# Interface mutations in a minibinder against ribosomal protein uL5

Target, large ribosomal subunit protein uL5 from Desulfitobacterium hafniense: MARLKDKFSNEIAPALQQKFNYKNVMQIPKLEKVVINVGVGEAIQNSKAIDAAVGDLSKITGQKPVVTRAKKSIAAFKLRTGMPIGTKVTLRGDRMYEFVDRLMNVALPRVRDFHGVSDKAFDGRGNYTLGIKEQLIFPEIEYDKIDKVRGMDIIFVTTAKTDEEARELLGMLGMPFRK

Starting binder, 75 residues: MTEKEFVEILKEILEEGLKKGYSDARIQRKFFRAYNRFLGEDPDDIKDLKFVVIAWIFKQVYPMVLKMMAERANQ

Predicted complex (target, then binder):
Amino acid sequence: MARLKDKFSNEIAPALQQKFNYKNVMQIPKLEKVVINVGVGEAIQNSKAIDAAVGDLSKITGQKPVVTRAKKSIAAFKLRTGMPIGTKVTLRGDRMYEFVDRLMNVALPRVRDFHGVSDKAFDGRGNYTLGIKEQLIFPEIEYDKIDKVRGMDIIFVTTAKTDEEARELLGMLGMPFRK
Amino acid sequence: MTEKEFVEILKEILEEGLKKGYSDARIQRKFFRAYNRFLGEDPDDIKDLKFVVIAWIFKQVYPMVLKMMAERANQ
Repeated sequence: MARLKDKFSNEIAPALQQKFNYKNVMQIPKLEKVVINVGVGEAIQNSKAIDAAVGDLSKITGQKPVVTRAKKSIAAFKLRTGMPIGTKVTLRGDRMYEFVDRLMNVALPRVRDFHGVSDKAFDGRGNYTLGIKEQLIFPEIEYDKIDKVRGMDIIFVTTAKTDEEARELLGMLGMPFRK
Repeated sequence: MTEKEFVEILKEILEEGLKKGYSDARIQRKFFRAYNRFLGEDPDDIKDLKFVVIAWIFKQVYPMVLKMMAERANQ
């Protein structure tokens, strides 16, 4: 039941092919995966903070998050090998498109004084990072039951070769870019 | 590369990025490359697991650079 998956196949992919004059259907950029990342800086002091972040992310995505642990000690950053530093979910396929649909059409409109998202948050290789300041924009999250207001990074990983192509892809999917 | 060298490289990347108005994503991509070199890995090998680590490192380095820049603008 992924509305945006059907829209991509039937409308967006053909429009991208026409706009960029791709010769091969394999050249058409598509959304590969969406990675939602919650860093928990206070995890050193409060192991319950990780559990809360995992709970929030599980509710938002409907998928079990992975706790991310440090691979190498870096004393300057207070990192020890094996230390939990955050949590992430990687969404693909139908769950990915369903999440993107809810994000763009339900969650983002709930942002106070929303004027759109930056069109400059691309990484130079067709990937886009959206910073969310408050998990509360997601209706799955109940204000009275959270331990703390916590932000997240939502990374849109695409097969686009350039930021221009990725911007068009995300815009056609419904990303409300500022101007 | 030593830990000290790595930390100084990240500080330089962030300070330059702030002065040039680079996006956080662009700065963090430069952090990815530096982190891969620190691990002894291919600088361009970016994997999902590293997004959380780089974001965490970015949040640790950011106040260090702000403090450094504030001290240089010393009143």

The site spans target strands bearing Lys33, Val35, Ile85 and Ile155, a loop from Lys71 to Leu79, and a second loop around Asp123. The binder's helix 3 lies across the strands, helix 1 meets the first loop, and helix 2 reaches both loops.

Every structure and every effect on binding comes from computation, not experiment. Each round mutates the parent, the best design so far, and is compared with it.

## Contacts with the target loops

Carrying Y35R and L39Y, the round 1 variant is predicted to bind more weakly than the parent. On the parent's helix 2, Tyr35 grazes target Ile74 and Leu39 rests against target Lys72. Arginine may be unwelcome near this lysine-rich loop, or tyrosine too bulky, but the variant has no reliable modelled placement to distinguish these explanations.

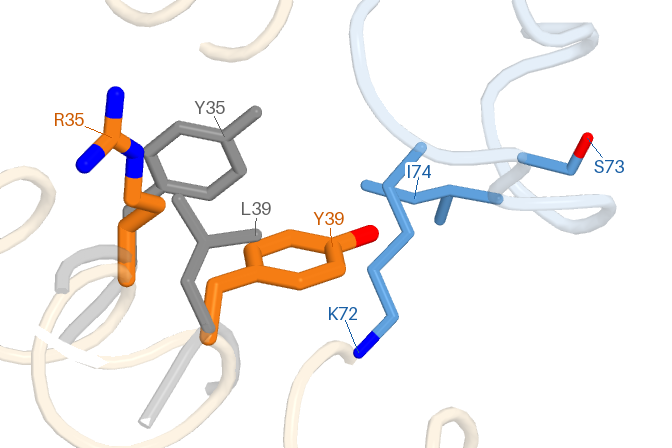
Y35R and L39Y overlaid on the parent's pose near target Lys72, Ser73 and Ile74, with old side chains gray, new ones orange and target residues blue. Each close-up shows one of several predicted models, with close polar atoms joined by dashes; a bond that most other predictions lack is treated as absent in the text.

In round 2, S23E is predicted to disfavor binding. Binder Ser23, in the loop before helix 2, lightly touches target Lys120, Ala121 and Phe122. A longer, charged side chain may fit this turn poorly, although the variant's position on the target is uncertain.

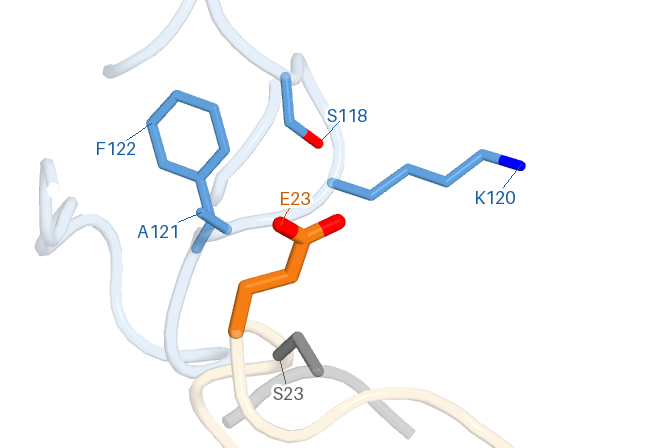
S23E overlaid on the parent's pose near target Lys120, Ala121 and Phe122.

Round 3 introduces E41R and I57P, and a large impairment of predicted binding follows. The binder's loop residue Glu41 skirts target Lys71, while Ile57 on helix 3 lies against target Phe77. No dependable complex emerges. Proline probably distorts the helix, and arginine may repel the lysine, but their effects cannot be separated.

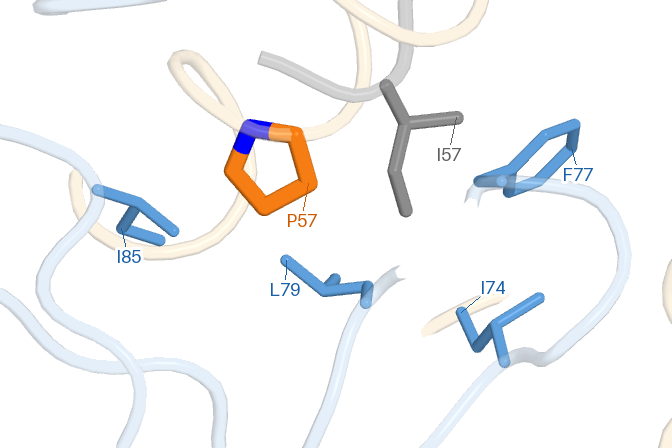
I57P with target Ile74, Phe77, Leu79 and Ile85.

The round 4 variant, with R29A and E41M, is modelled as a far worse binder than the parent. Binder Arg29 on helix 2 forms a salt bridge with target Asp123, which alanine cannot make, and Met41 removes a binder charge near target Lys71. Either loss could matter, though the new contacts are unresolved.

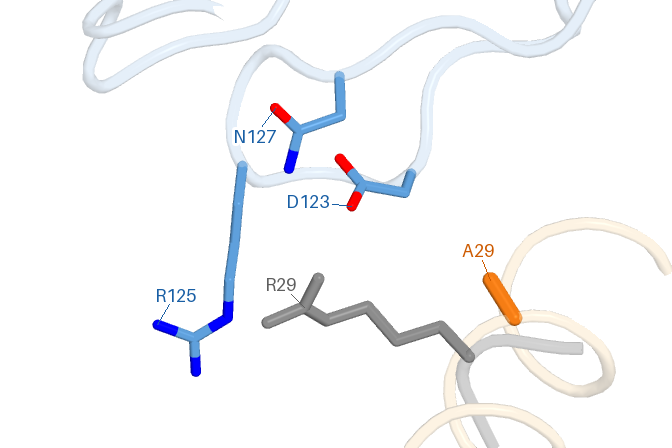
R29A with target Asp123, Arg125 and Asn127.

In round 5, L10F and R29E together seem to hurt predicted binding severely. Binder Leu10 on helix 1 touches target Phe77, where a larger ring may crowd the fit. Binder Glu29 would face target Asp123 with a like charge, despite the target's Arg125 nearby. Both explanations are tentative, since the variant cannot be placed reliably.

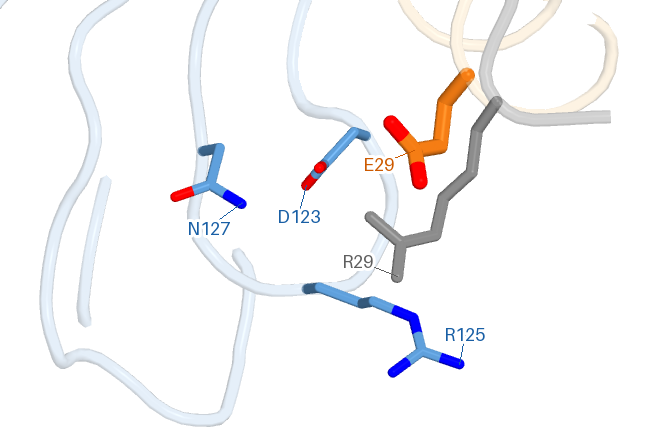
R29E with target Asp123, Arg125 and Asn127.

Given F38V in round 6, predicted binding drops sharply. Binder Phe38, near the end of helix 2, lies against target Lys72 and Ile74 and hydrogen-bonds to that lysine through its own backbone. The variant's pose is uncertain, but valine is probably too short to replace the ring and is also less suited to a helix.

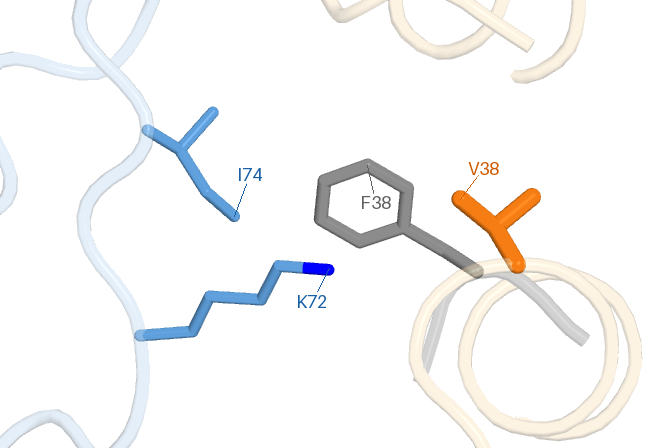
F38V overlaid on the parent's pose near target Lys72 and Ile74.

Carrying F38M and L39E, the round 7 variant is expected to bind far more weakly than the parent. Both original side chains cover target Lys72, and Phe38 of the binder also meets target Ile74. Flexible methionine and a possible glutamate–lysine pair yield no convincing complex. Together with round 6, this suggests that the patch prefers an aromatic ring, although L39E may share the cost.

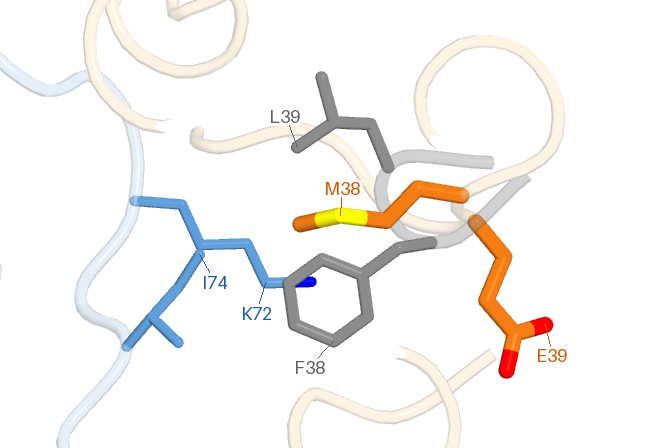
F38M and L39E overlaid on the parent's pose near target Lys72 and Ile74.

## Helix 3 and its flanking contacts

In round 8, F51Y is predicted to favor binding, and the variant becomes the parent. Binder Phe51 on helix 3 contacts target Ile155, whereas tyrosine reaches target Val35 as well. Elsewhere, binder Arg26, Asp48 and Ile57 gain packing against target Asp123, Thr90 and Leu79, respectively. The slightly longer aromatic side chain may seat the helix better across the strands.

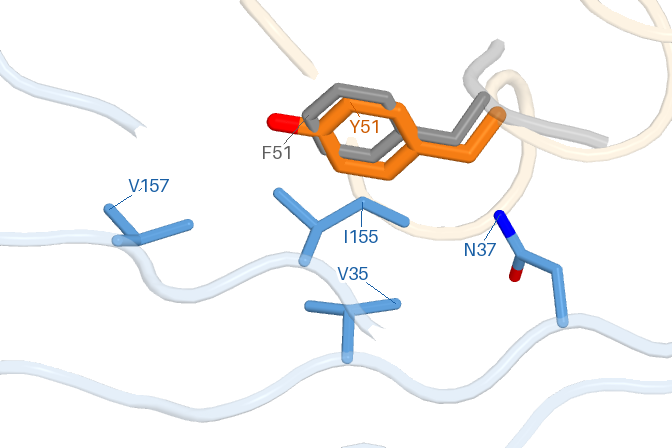
F51Y with target Val35, Asn37, Ile155 and Val157.

Round 9 introduces W56Y and Q60M. Predicted binding is enhanced, and both helix 3 mutations are carried forward. Binder Tyr56 keeps tryptophan's contacts with target Gly41 and Leu79 and its hydrogen bond to the target's Phe77 backbone. It also packs against that phenylalanine, while giving up target Glu42, Met83 and Ile85. Binder Met60 touches target Phe77 as glutamine does, but is less polar. Better nonpolar cover of this ring may explain the gain, though neither mutation is tested alone.

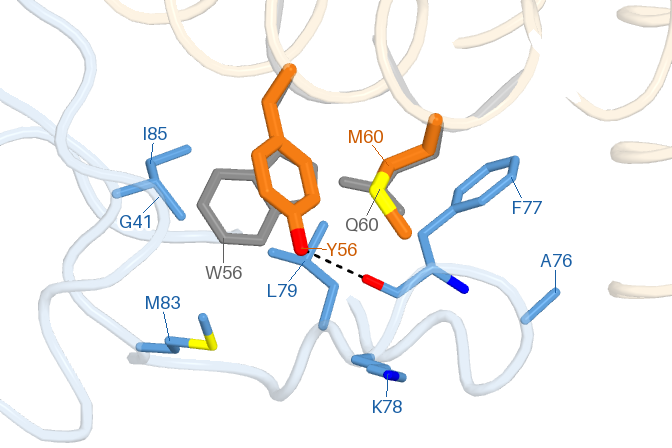
W56Y and Q60M with target Gly41, Phe77, Leu79, Met83 and Ile85.

The round 10 variant, with E3R and Y51M, is computed to be a far worse binder than the parent. On helix 1, binder Glu3 lies against target Ile74 and Ala75 and hydrogen-bonds to the target backbone at Ala75 and Ala76. Arginine, a donor rather than an acceptor, bonds to the backbone of target Ser73 instead. Binder Met51 loses target Val35 and Ile155 and only brushes target Asn37. Both losses plausibly contribute.

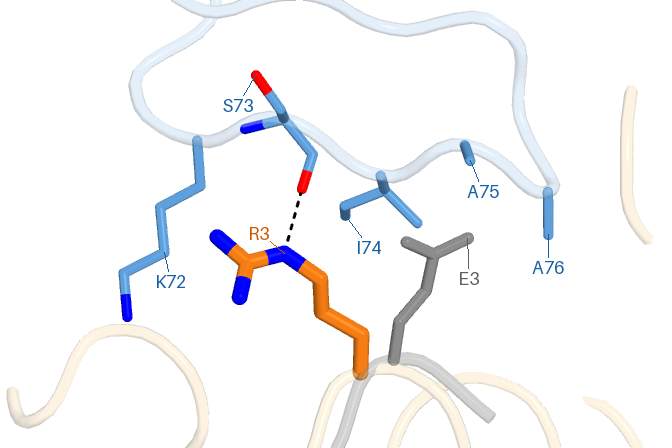
E3R with target Ser73, Ile74, Ala75 and Ala76.

In round 11, R29W seems to hurt predicted binding. Tryptophan gives up the arginine's salt bridge to target Asp123, but lies against target Asp123, Asn127 and Ile155 and hydrogen-bonds to target Thr129. Binder Arg33 takes over the bridge, while binder Ala25 and Arg26 lose touch with the aspartate. The rearranged contacts apparently do not make up for the original ones.

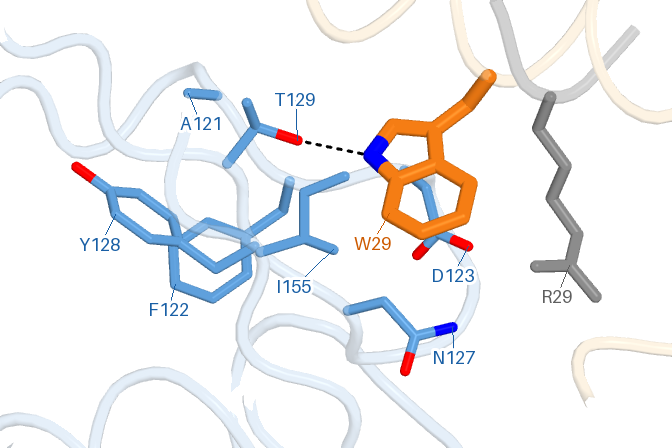
R29W with target Asp123, Asn127, Thr129 and Ile155.

Given Y51I in round 12, predicted binding falls. Isoleucine retains tyrosine's contacts with target Val35 and Ile155 and adds target Asn37, so the local contacts do not explain the decline. Binder Asp48 and Leu49 lose target Val35 and Val66, respectively, hinting that helix 3 sits differently without the ring.

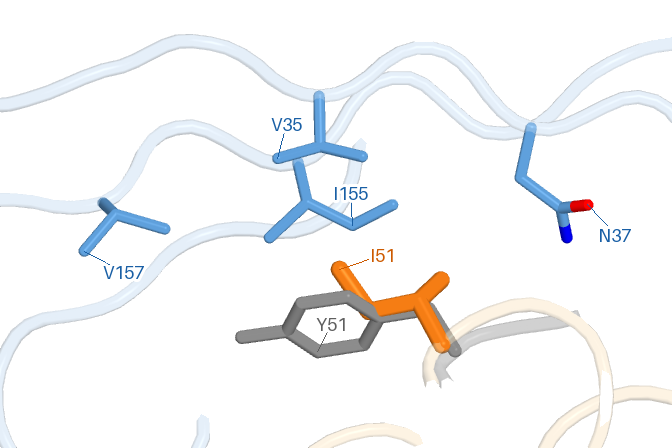
Y51I with target Val35, Asn37, Ile155 and Val157.

## Charged residues around the site

Carrying R26D and A55R, the round 13 variant is predicted to bind far more weakly than the parent. On helix 3, binder Arg55 turns alanine's marginal contact with target Asp153 into a salt bridge. On helix 2, however, binder Asp26 loses arginine's contact with target Asp123, and binder Ala25 and Arg29 lose their packing and salt bridge there, respectively. Repulsion from that target aspartate may outweigh the new pair, though neither mutation is isolated.

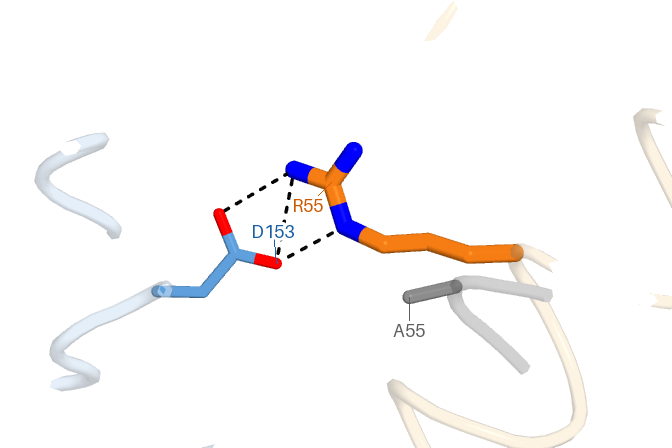
A55R with target Asp153.

In round 14, K50D is predicted to favor binding and is kept in the parent. Binder Lys50 on helix 3 holds a positive charge close to target Lys71, whereas aspartate forms a salt bridge with it. Binder Glu41 loses its own bridge to that lysine, so the benefit may come largely from relieving repulsion.

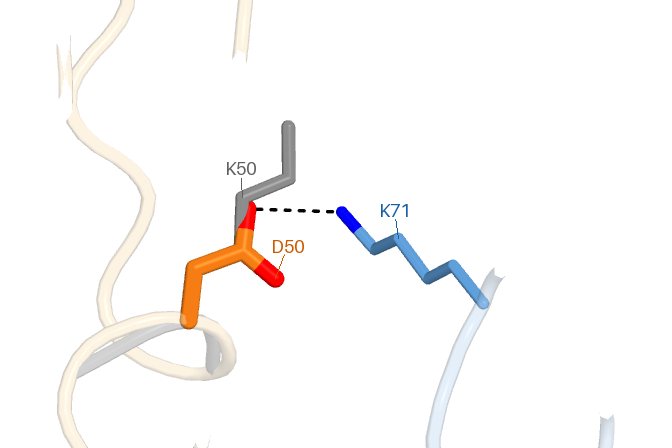
K50D with target Lys71.

Round 15 introduces F6E and D48E, and predicted binding is greatly impaired. Binder Glu6 trades phenylalanine's packing against target Ile74 for a salt bridge to target Lys72. Binder Glu48 keeps aspartate's bridge to target Lys33 and adds others to target Lys88 and Arg92. Meanwhile, binder Phe38 loses target Ile74 and its hydrogen bond to target Lys72. Uncovering the isoleucine probably costs more than the added charge pairs return.

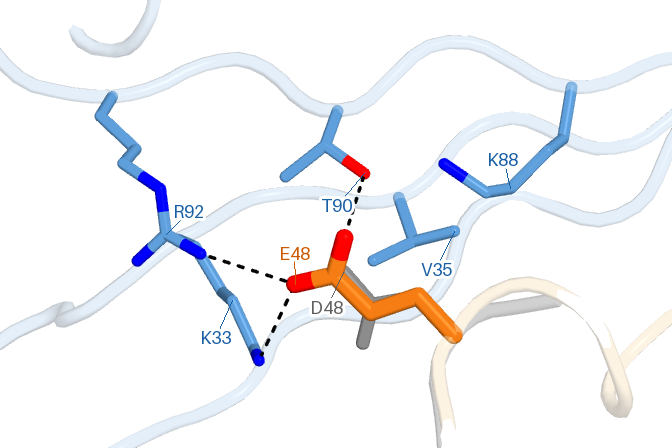
D48E with target Lys33, Val35, Lys88, Thr90 and Arg92.

The round 16 variant, with R29Y and Y56I, is modelled as a far worse binder than the parent. Binder Tyr29 hydrogen-bonds to target Arg125 but cannot keep the salt bridge to target Asp123. Binder Ile56 touches target Ile85 in place of Gly41, Phe77 and Leu79, and lacks tyrosine's hydrogen bond. Binder Asp48 also loses its bridge to target Lys33, so the cost may be spread across the site.

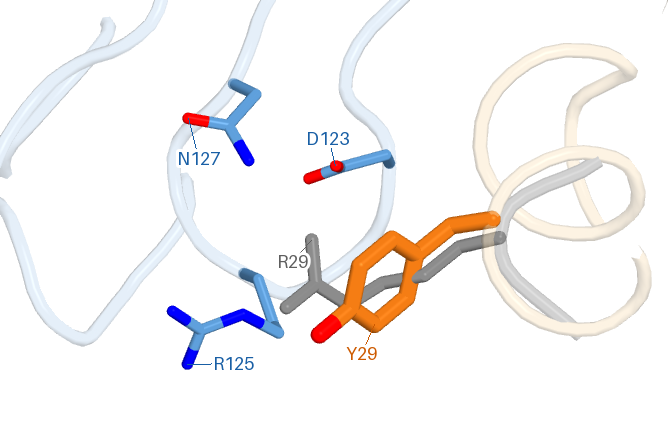
R29Y with target Asp123, Arg125 and Asn127.

In round 17, A25M appears to hurt predicted binding badly. Binder Ala25, early in helix 2, rests against target Asp123, and methionine extends to target Asn127, Tyr128 and Thr129 as well. These added contacts do not explain the loss, but a long nonpolar side chain may crowd this largely polar patch.

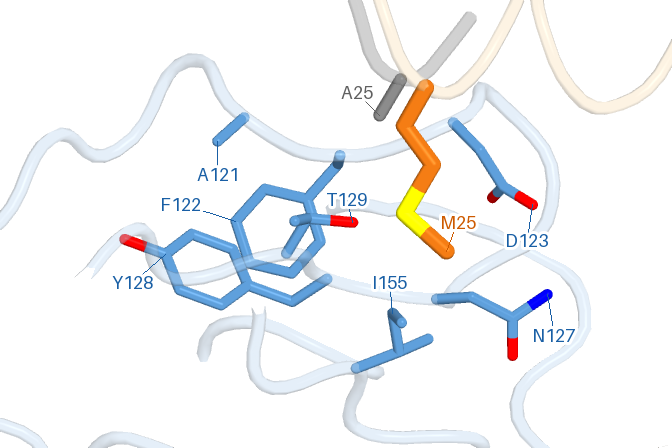
A25M with target Asp123, Asn127, Tyr128 and Thr129.

Given A55H in round 18, predicted binding stays about level, and the parent is retained. Where binder Ala55 scarcely reaches target Asp153, histidine hydrogen-bonds to it and lies against both it and target Ile155. The cost of stripping water from these polar groups may offset the new contacts.

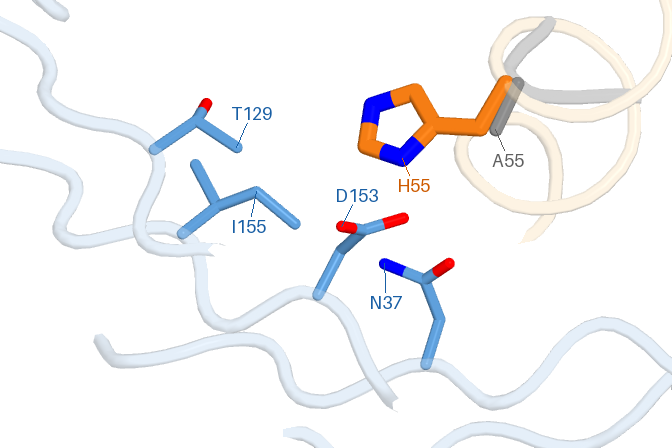
A55H with target Asn37, Thr129, Asp153 and Ile155.

## The whole interface

The best design overall carries K50D, F51Y, W56Y and Q60M, all on helix 3, and is predicted to bind far better than the starting binder.

Final sequence: MTEKEFVEILKEILEEGLKKGYSDARIQRKFFRAYNRFLGEDPDDIKDLDYVVIAYIFKMVYPMVLKMMAERANQ

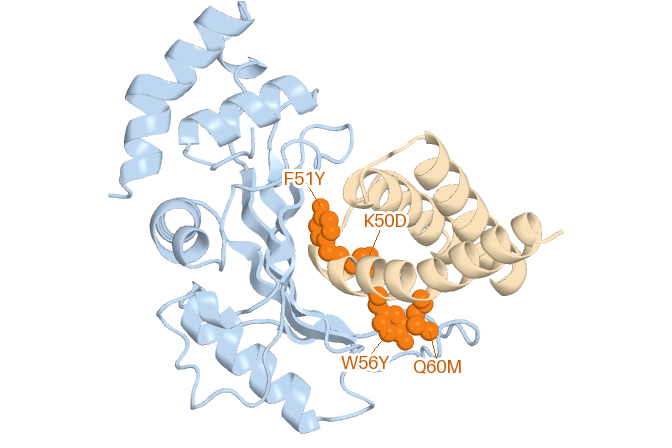
The final complex, with the target pale blue, the binder pale orange and side chains that differ from the start as orange spheres.

The predictions favor a binder that covers the target's Ile74 and Phe77 with nonpolar side chains. Binder Phe6 and Phe38 serve the former, and binder Val7, Leu10, Ile57, Met60, Val61 and Met64 surround the latter. Tyrosine is the best residue tried at binder position 51, spanning target Val35 and Ile155. At binder position 56, the favored designs have an aromatic side chain that hydrogen-bonds to the target's loop backbone, which binder Glu3 also engages.

Around this core, the predictions favor complementary charges: binder Arg29 opposite target Asp123, binder Asp48 opposite target Lys33, and binder Asp50 opposite target Lys71. Small residues suit binder positions 23 and 25, and histidine offers no advantage over alanine at 55. The predictions disfavor losing the rings at binder positions 38 and 51 or the arginine at 29. On the evidence of paired mutations, they also disfavor proline within helix 3, acidic residues near target Asp123, and salt bridges gained at the expense of nonpolar packing.